Client: The target is the HicA toxin of an Alphaproteobacteria toxin-antitoxin system.

Target sequence: MDHRHRKVLHALFAHPVSGNINFTSVQHMLTELGADIDNRSGARIGVTLKGHTVVFHHAHKTLPVEEVLQVKKFLTDSGIDPADYPV

Starting nanobody sequence: EVQLLESGGGLVQPGGSLRLSCAASGRTSSINSMGWFRQAPGKGREFVATINEITGITYYGDSVKGRFTISRDNSKNTAYLQMNSLRAEDTAVYYCAASFALLTPEYGEDDVFYWGQGTQVTVSS

Modelled complex:
């Protein structure tokens, strides 16, 4: 995985939760992980990876904290571990 | 798929209380929000209350704030709506809702992926 995308992955798992993570960077990182990205009506973004699904809104440049937590759970459920992608 | 099984509706006097339950079964691991919407006769479906299944943060419609409380059973994929100080205008069919999205008043029912069958709540003298 590209080093830039490894940094995005680690940022999603940071403590405390970051409110400054760029949405399109997350979308590109998810695509590199093999996720299917579905642009839905009303700025909704559907993401599927290994049979797991999350839906969130691309309303702003950065992800709100609640969406960071959604994406983090989705990655964990999909078997993605940041330790496997050192920065 | 997810199935929602709801219960707890009925007839109650003004000022009374009811508790609704909604149990989710099936592929529930992707459910990020659960809650209730309601529909009174001749009206559209109104946001009532939802809970973020990840954080426990709650959202309420303006007409029910301070009177209704949503909660969850952490172990059983079940949400509860405690309805206190009921009024005639609370009379509606109450629908359990669940979603892969976070359900908030801003986006309304368009984000709902799964609906329950509906349960009638009637507040009358």
């Amino acid at each position: 995985m590209d080093h830039r995308h490894r940094k995005v992955l680690h940022a999603l798992f940071a403590h405390p939760v970051s409110g400054n993570i760029n949405f399109t960077s997350v979308q590109h990182m998810l695509t590199e992980l093999g996720a299917d990205i579905d642009n839905r009506s009303g700025a909704r973004i559907g993401v599927t990876l290994k049979g797991h699904t999350v839906v969130f809104h691309h309303a702003h440049k950065t992800l709100p904290v609640e969406e960071v937590l959604q994406v983090k759970k989705f990655l964990t459920d999909s078997g993605i571990d940041p330790a496997d992608y050192p920065v | 798929e997810v199935q929602l099984l709801e219960s707890g509706g009925g007839l109650v006097q003004p000022g009374g209380s009811l508790r609704l339950s909604c149990a989710a079964s099936g592929r529930t691991s992707s459910i990020n929000s659960m809650g209730w919407f309601r529909q009174a006769p001749g009206k559209g479906r109104e946001f009532v209350a939802t809970i973020n299944e990840i954080t426990g943060i709650t959202y309420y419609g303006d007409s029910v704030k301070g009177r209704f409380t949503i909660s969850r059973d952490n172990s059983k994929n079940t949400a509860y709506l405690q309805m206190n100080s009921l009024r005639a205008e609370d009379t509606a069919v109450y629908y359990c809702a669940a979603s892969f999205a976070l359900l908030t008043p801003e986006y309304g029912e368009d984000d709902v992926f799964y609906w329950g069958q509906g349960t009638q709540v009637t507040v009358s003298s």

Consultant: Every structure and binding effect here is a computed prediction, not a measurement.

Client: Numbering sequentially along each chain, the first design is S30R, in the binder's CDR1, where serine only grazes target H52 and T53. Does it weaken or strengthen the grip?

Consultant: It is predicted to weaken it greatly. No reliable bound arrangement emerges, so there are no new contacts to read. Arginine may be too long for this spot, or its positive charge may be unwelcome near target K73.

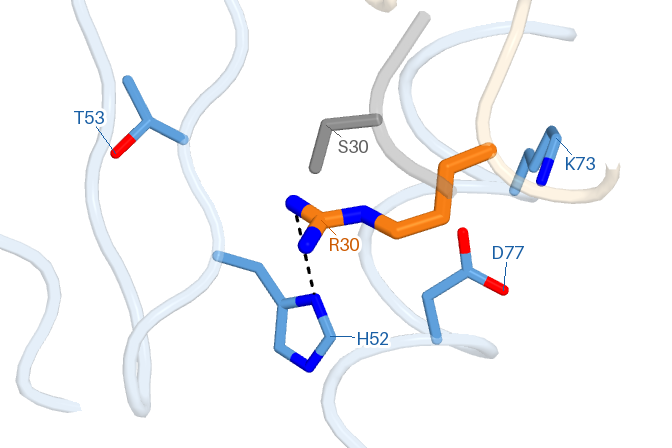
S30R beside target H52, T53, K73 and D77, with the old side chain gray, the new one orange and the target's residues blue. Here and below, any dashes link polar atoms that lie close in one sampled model; only those that persist from model to model count as bonds in the text.

Client: In CDR3, L102 rests against target E66 and Q70, and binder F113 against target V55. Hypothetically, would L102Q/F113W make binding worse or better?

Consultant: Far worse, by prediction, with no dependable model of the complex. Glutamine makes a hydrophobic contact polar, and tryptophan needs more room than phenylalanine. Either could be responsible.

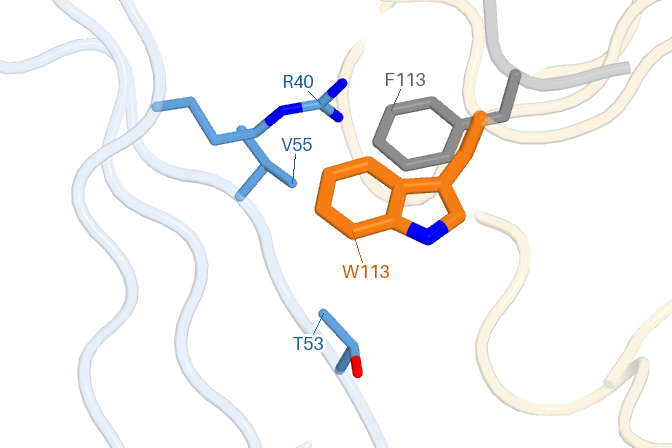
F113W with target R40, T53 and V55.

Client: S30G/Y107E replaces the serine that brushes target H52 and T53, and the CDR3 tyrosine lying against target H57. Give me a call: keep, cut, or indifferent?

Consultant: Cut; predicted binding worsens sharply, and the binder's placement becomes uncertain. Glycine could loosen CDR1, while glutamate has no ring to lay against the histidine. This design cannot separate the two effects.

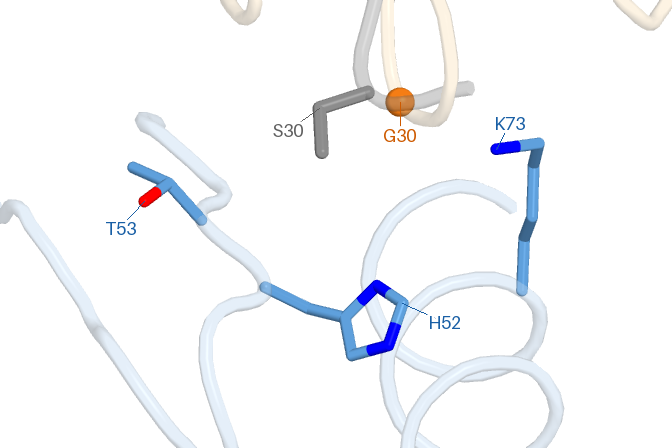
S30G laid onto the parent's pose, with target H52, T53 and K73.

Client: N32 in CDR1 lightly touches target V54, Q70 and K73. F100 in CDR3 packs against target T53 and V55, and its backbone hydrogen-bonds to target Q70. Up, down, or flat: how does N32L/F100V affect binding?

Consultant: Down, by a large predicted margin, with no trustworthy pose. Leucine may crowd a partly polar spot, and valine may be too short to cover the surface under the phenylalanine ring.

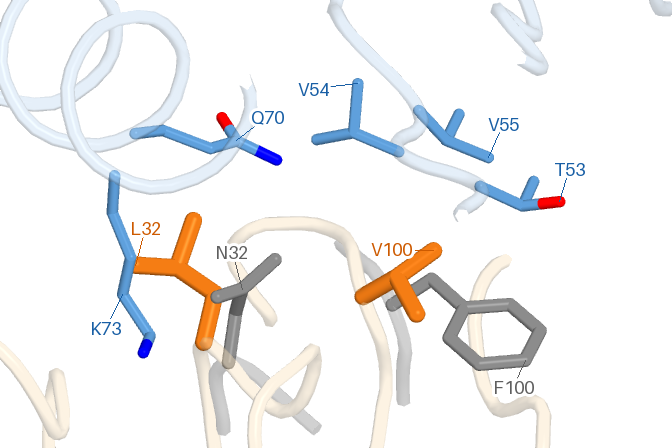
N32L/F100V with target T53, V54, V55, Q70 and K73.

Client: In CDR3, A101 sits against target V55, and binder D110 just reaches target R44. Can A101V/D110S be regarded as beneficial for engaging the target?

Consultant: No, it is predicted to be highly detrimental, and the complex cannot be modelled with confidence. Valine's branch may not fit where alanine's methyl does, and serine gives up a negative charge near the target's arginine.

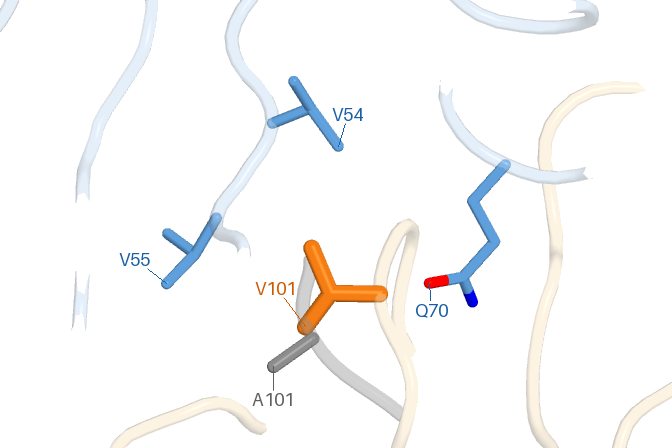
A101V with target V54, V55 and Q70.

Client: I54 in CDR2 nestles against L69, Q70 and K73 on a target helix. True or false: with I54L, the binder no longer binds as well as the parent sequence.

Consultant: True, it is expected to bind less well, and its position on the target is unresolved. Leucine matches isoleucine in size but branches farther from the backbone, which suggests that shape matters here as well as hydrophobicity.

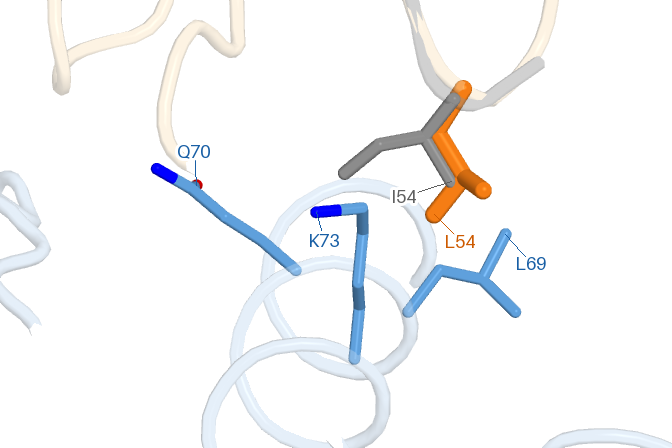
I54L with target L69, Q70 and K73.

Client: N52T/I54V changes that same helix-facing isoleucine and the CDR2 asparagine that hydrogen-bonds to target E66. Does the pair weaken or strengthen the grip?

Consultant: It weakens the computed grip severely, leaving no convincing pose. Both replacements are smaller, so threonine might fall short of the glutamate while valine covers less of the helix. Neither can be blamed alone.

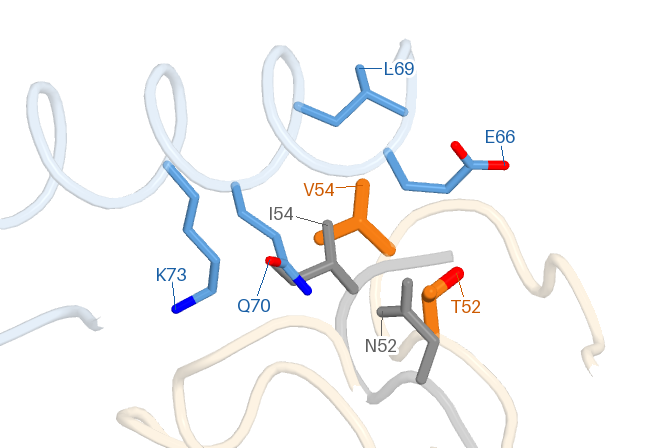
N52T/I54V with target E66, L69, Q70 and K73.

Client: Y59 in CDR2 also hydrogen-bonds to target E66, while binder F113 leans on target V55. Would Y59T/F113Y make binding worse or better?

Consultant: Worse, in the prediction, and no bound geometry is reliable. Threonine probably cannot carry a hydroxyl as far as tyrosine does. The hydroxyl added at binder position 113 could also be awkward beside a hydrophobic contact.

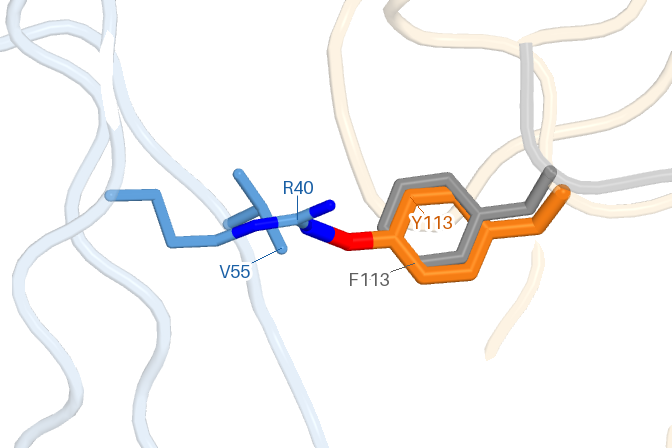
F113Y with target R40 and V55.

Client: S29 in CDR1 hydrogen-bonds through its backbone to target K73. Your call on S29W: keep, cut, or indifferent?

Consultant: Cut; modelled binding worsens, without a clear placement for the binder. A backbone bond needs no particular side chain, but a bulky indole could displace the loop that presents it.

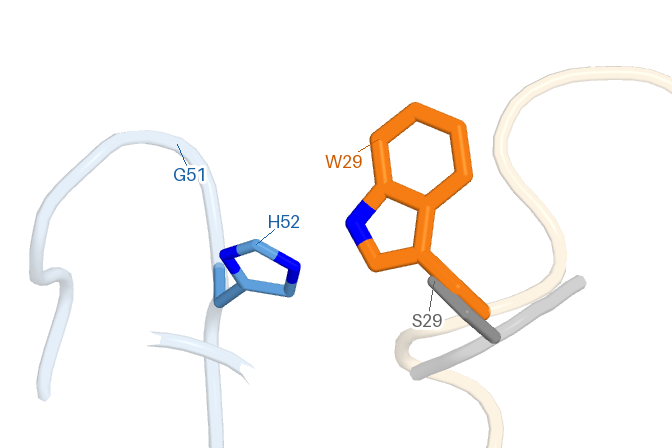
S29W with target G51 and H52.

Client: N32S replaces the CDR1 asparagine that skims target V54, Q70 and K73. Is binding up, down, or flat?

Consultant: Up, by a large predicted margin, so N32S joins the parent sequence. Binder S32 both hydrogen-bonds to target Q70 and packs against it, although binder I54 loses its contact with target L69. The likely explanation is that a small polar side chain fits closely against the glutamine, where asparagine manages only a glancing contact.

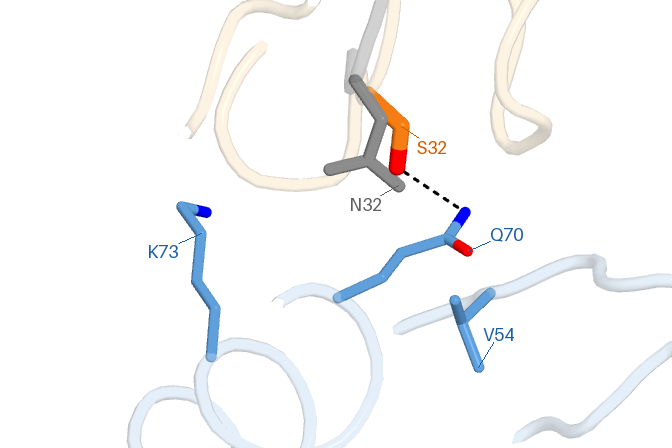
N32S with target V54, Q70 and K73.

Client: In this parent, binder F100 covers target T53 and V55, and its backbone hydrogen-bonds to target Q70 and to the backbone of V55. Binder D110 has only slight contact with target R44. Can F100T/D110E be regarded as beneficial?

Consultant: No, the prediction is strongly detrimental. T100 keeps the bond to target Q70 and now touches V54, but loses the packing on T53 and V55 and the backbone pairing with V55. Binder E110 still hardly reaches target R44, and binder N52 gains a hydrogen bond to target E66 relative to this parent. The lost contacts point toward position 100, though the changes are not separated.

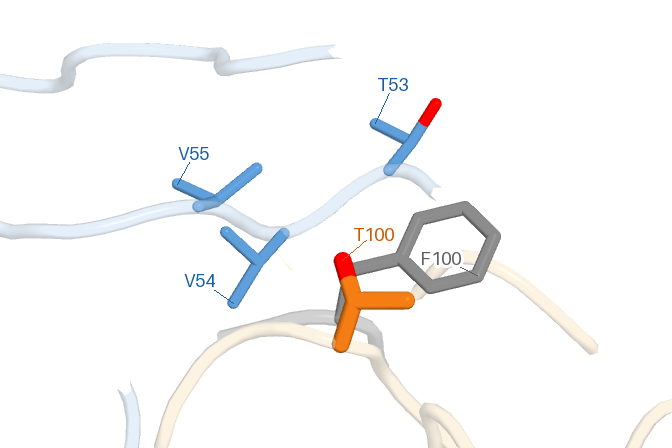
F100T with target T53, V54 and V55.

Client: F100N alone replaces that ring over target T53 and V55 with a small amide. Does it weaken or strengthen the grip?

Consultant: It weakens the predicted grip greatly. N100 retains both backbone hydrogen bonds, to target V55 and Q70, but the side-chain packing disappears. Those bonds appear insufficient unless a side chain also covers the face of this target strand.

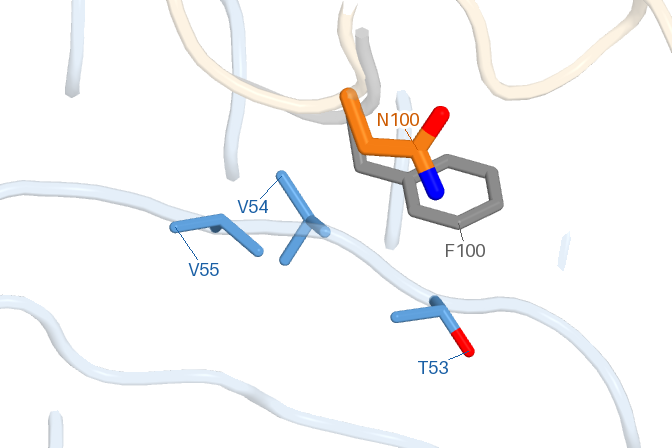
F100N with target T53, V54 and V55.

Client: F100L puts an aliphatic side chain in place of the same ring on target T53 and V55. Hypothetically, is binding worse or better?

Consultant: Worse, though the computed loss is smaller than with asparagine. L100 keeps the packing on both target residues and both backbone bonds, while binder D111 stops packing against target R44. Leucine seems to supply part of what is needed, with a broad, flat ring fitting the strand better.

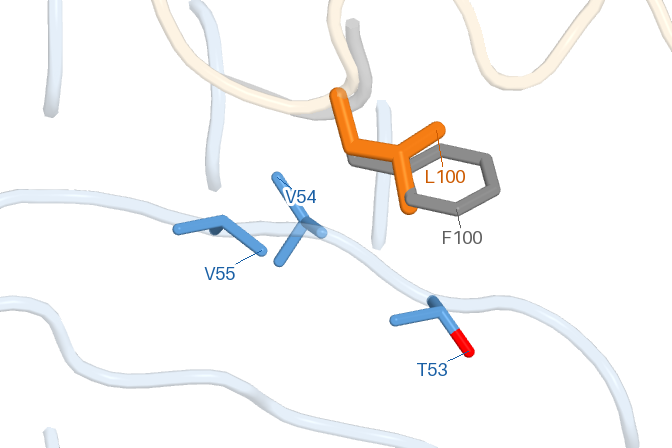
F100L with target T53, V54 and V55.

Client: Binder S30 hydrogen-bonds to the backbone of target T53 in the current parent. Give me a call on S30D: keep, cut, or indifferent?

Consultant: Keep; predicted binding improves, and the parent sequence now carries S30D/N32S. D30 retains that bond, adds one to target H52, and packs against both H52 and T53. These gains apparently outweigh having the like charge of target D77 nearby and losing the packing of binder D111 on target R44. A short hydrogen-bond acceptor seems to suit this site much better than a long, positive arginine.

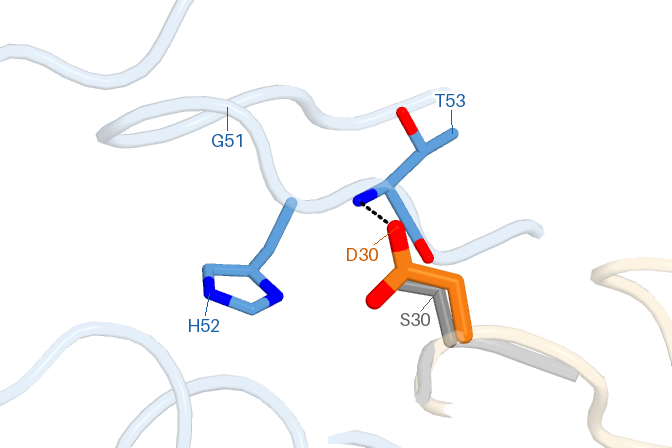
S30D with target G51, H52 and T53.

Client: L102N replaces the CDR3 leucine resting on target E66 and Q70. Is binding up, down, or flat?

Consultant: Down, steeply, in the prediction. N102 makes only faint contact with either residue. Glutamate and glutamine have polar tips but hydrocarbon stems, and leucine probably packs along those in a way the smaller, polar asparagine cannot. That would also fit the result for the design containing L102Q.

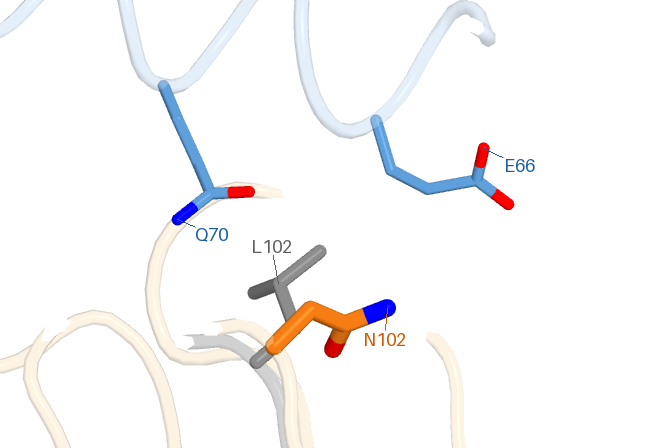
L102N with target E66 and Q70.

Client: Binder Y107 lies against target H57. Can Y107D be regarded as beneficial for engaging the target?

Consultant: No, it is predicted to be detrimental. D107 scarcely contacts the histidine. Contact between the two rings is probably what helps here, and a short carboxylate does not replace it.

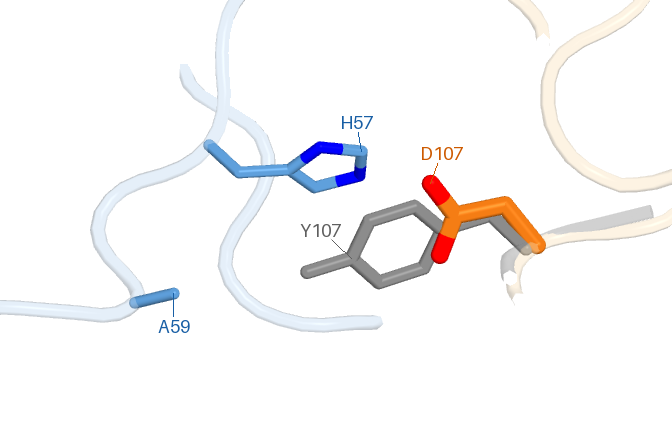
Y107D with target H57 and A59.

Client: I57 in CDR2 only brushes target E66 in this parent, while binder F100 covers target T53 and V55. True or false: with I57R/F100Y, the binder no longer binds as well as the parent sequence.

Consultant: False; it is predicted to bind better, and both changes are carried forward. Binder R57 forms a salt bridge with target E66. Binder Y100 keeps both backbone bonds and extends its packing to target V54 as well as T53 and V55. Elsewhere, binder N52 gains a hydrogen bond to target E66, and binder D111 packs against target R44 again. The charge pairing and the wider aromatic contact are both plausible causes, and neither is tested alone.

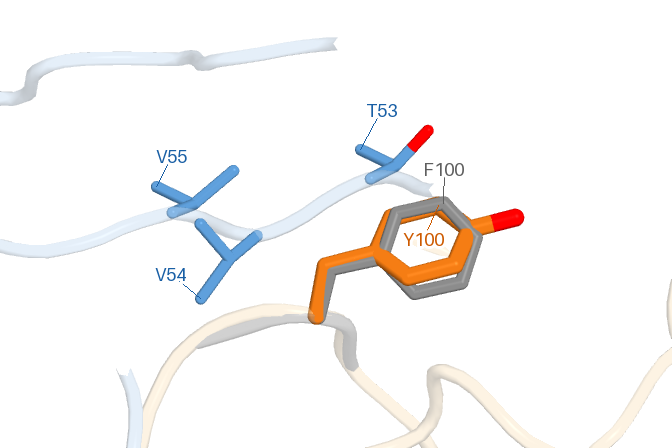
F100Y with target T53, V54 and V55.

Client: Binder D30 hydrogen-bonds to and packs against target H52 and T53, close to D77, and binder Y107 rests on target H57. Does D30E/Y107K weaken or strengthen the grip?

Consultant: It is expected to weaken it greatly, and no credible pose remains to show why. Glutamate's extra carbon may overshoot aspartate's hydrogen-bond partners, while lysine gives up the ring beside the histidine. The parent sequence stays as it is.

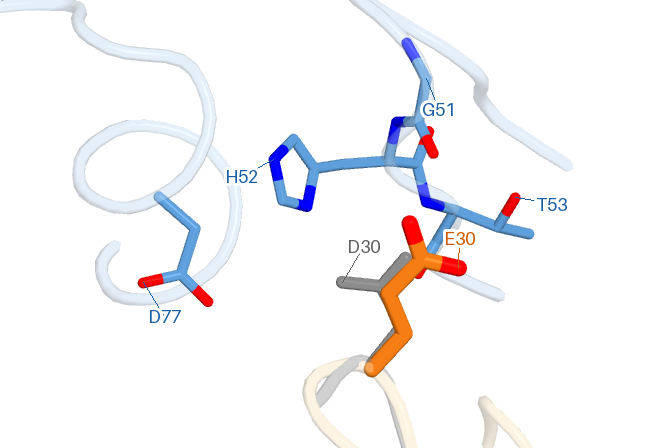
D30E laid onto the parent's pose, with target G51, H52, T53 and D77.

Client: Which design ranks highest overall?

Consultant: The one carrying S30D/N32S/I57R/F100Y. Its predicted binding is far better than that of the starting sequence, and its interface is modelled with confidence.

Final sequence: EVQLLESGGGLVQPGGSLRLSCAASGRTSDISSMGWFRQAPGKGREFVATINEITGRTYYGDSVKGRFTISRDNSKNTAYLQMNSLRAEDTAVYYCAASYALLTPEYGEDDVFYWGQGTQVTVSS

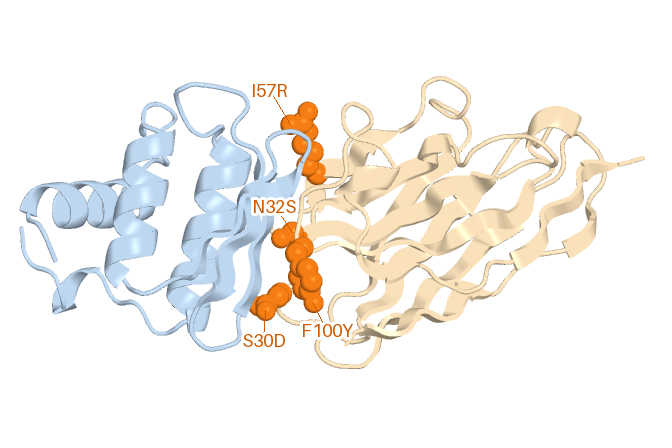
The whole final complex, with the target pale blue, the binder pale orange and the side chains that differ from the start as orange spheres.

Client: What does this target want from a binder?

Consultant: The predictions favor a binder that holds both the target's strands and the neighboring helix. On the strand side, they favor an aromatic ring at binder position 100, covering target T53 to V55 while its backbone pairs with V55. Binder A101 and F113 also meet that valine, binder Y107 lays a ring against target H57, and binder D111 links to target R44 and H57. At binder position 30, a short aspartate serves target H52 and T53.

On the helix side, they favor a small serine at binder position 32 for target Q70, with hydrophobic packing from binder I54 and L102. Target E66 is met by hydrogen bonds from binder N52 and Y59 and the positive charge of R57, while target K73 bonds to the backbone of binder S29.

The single changes argue against bulky residues at binder positions 29 and 30, leucine at 54, a non-aromatic residue at 100, and short polar replacements at 102 or 107. Substitutions at 52, 59, 101, 110 and 113 lose ground only in pairs, so the case for leaving each alone is less certain. Even where the target's surface looks polar, the predictions favor preserving close packing and adding polar contacts around it.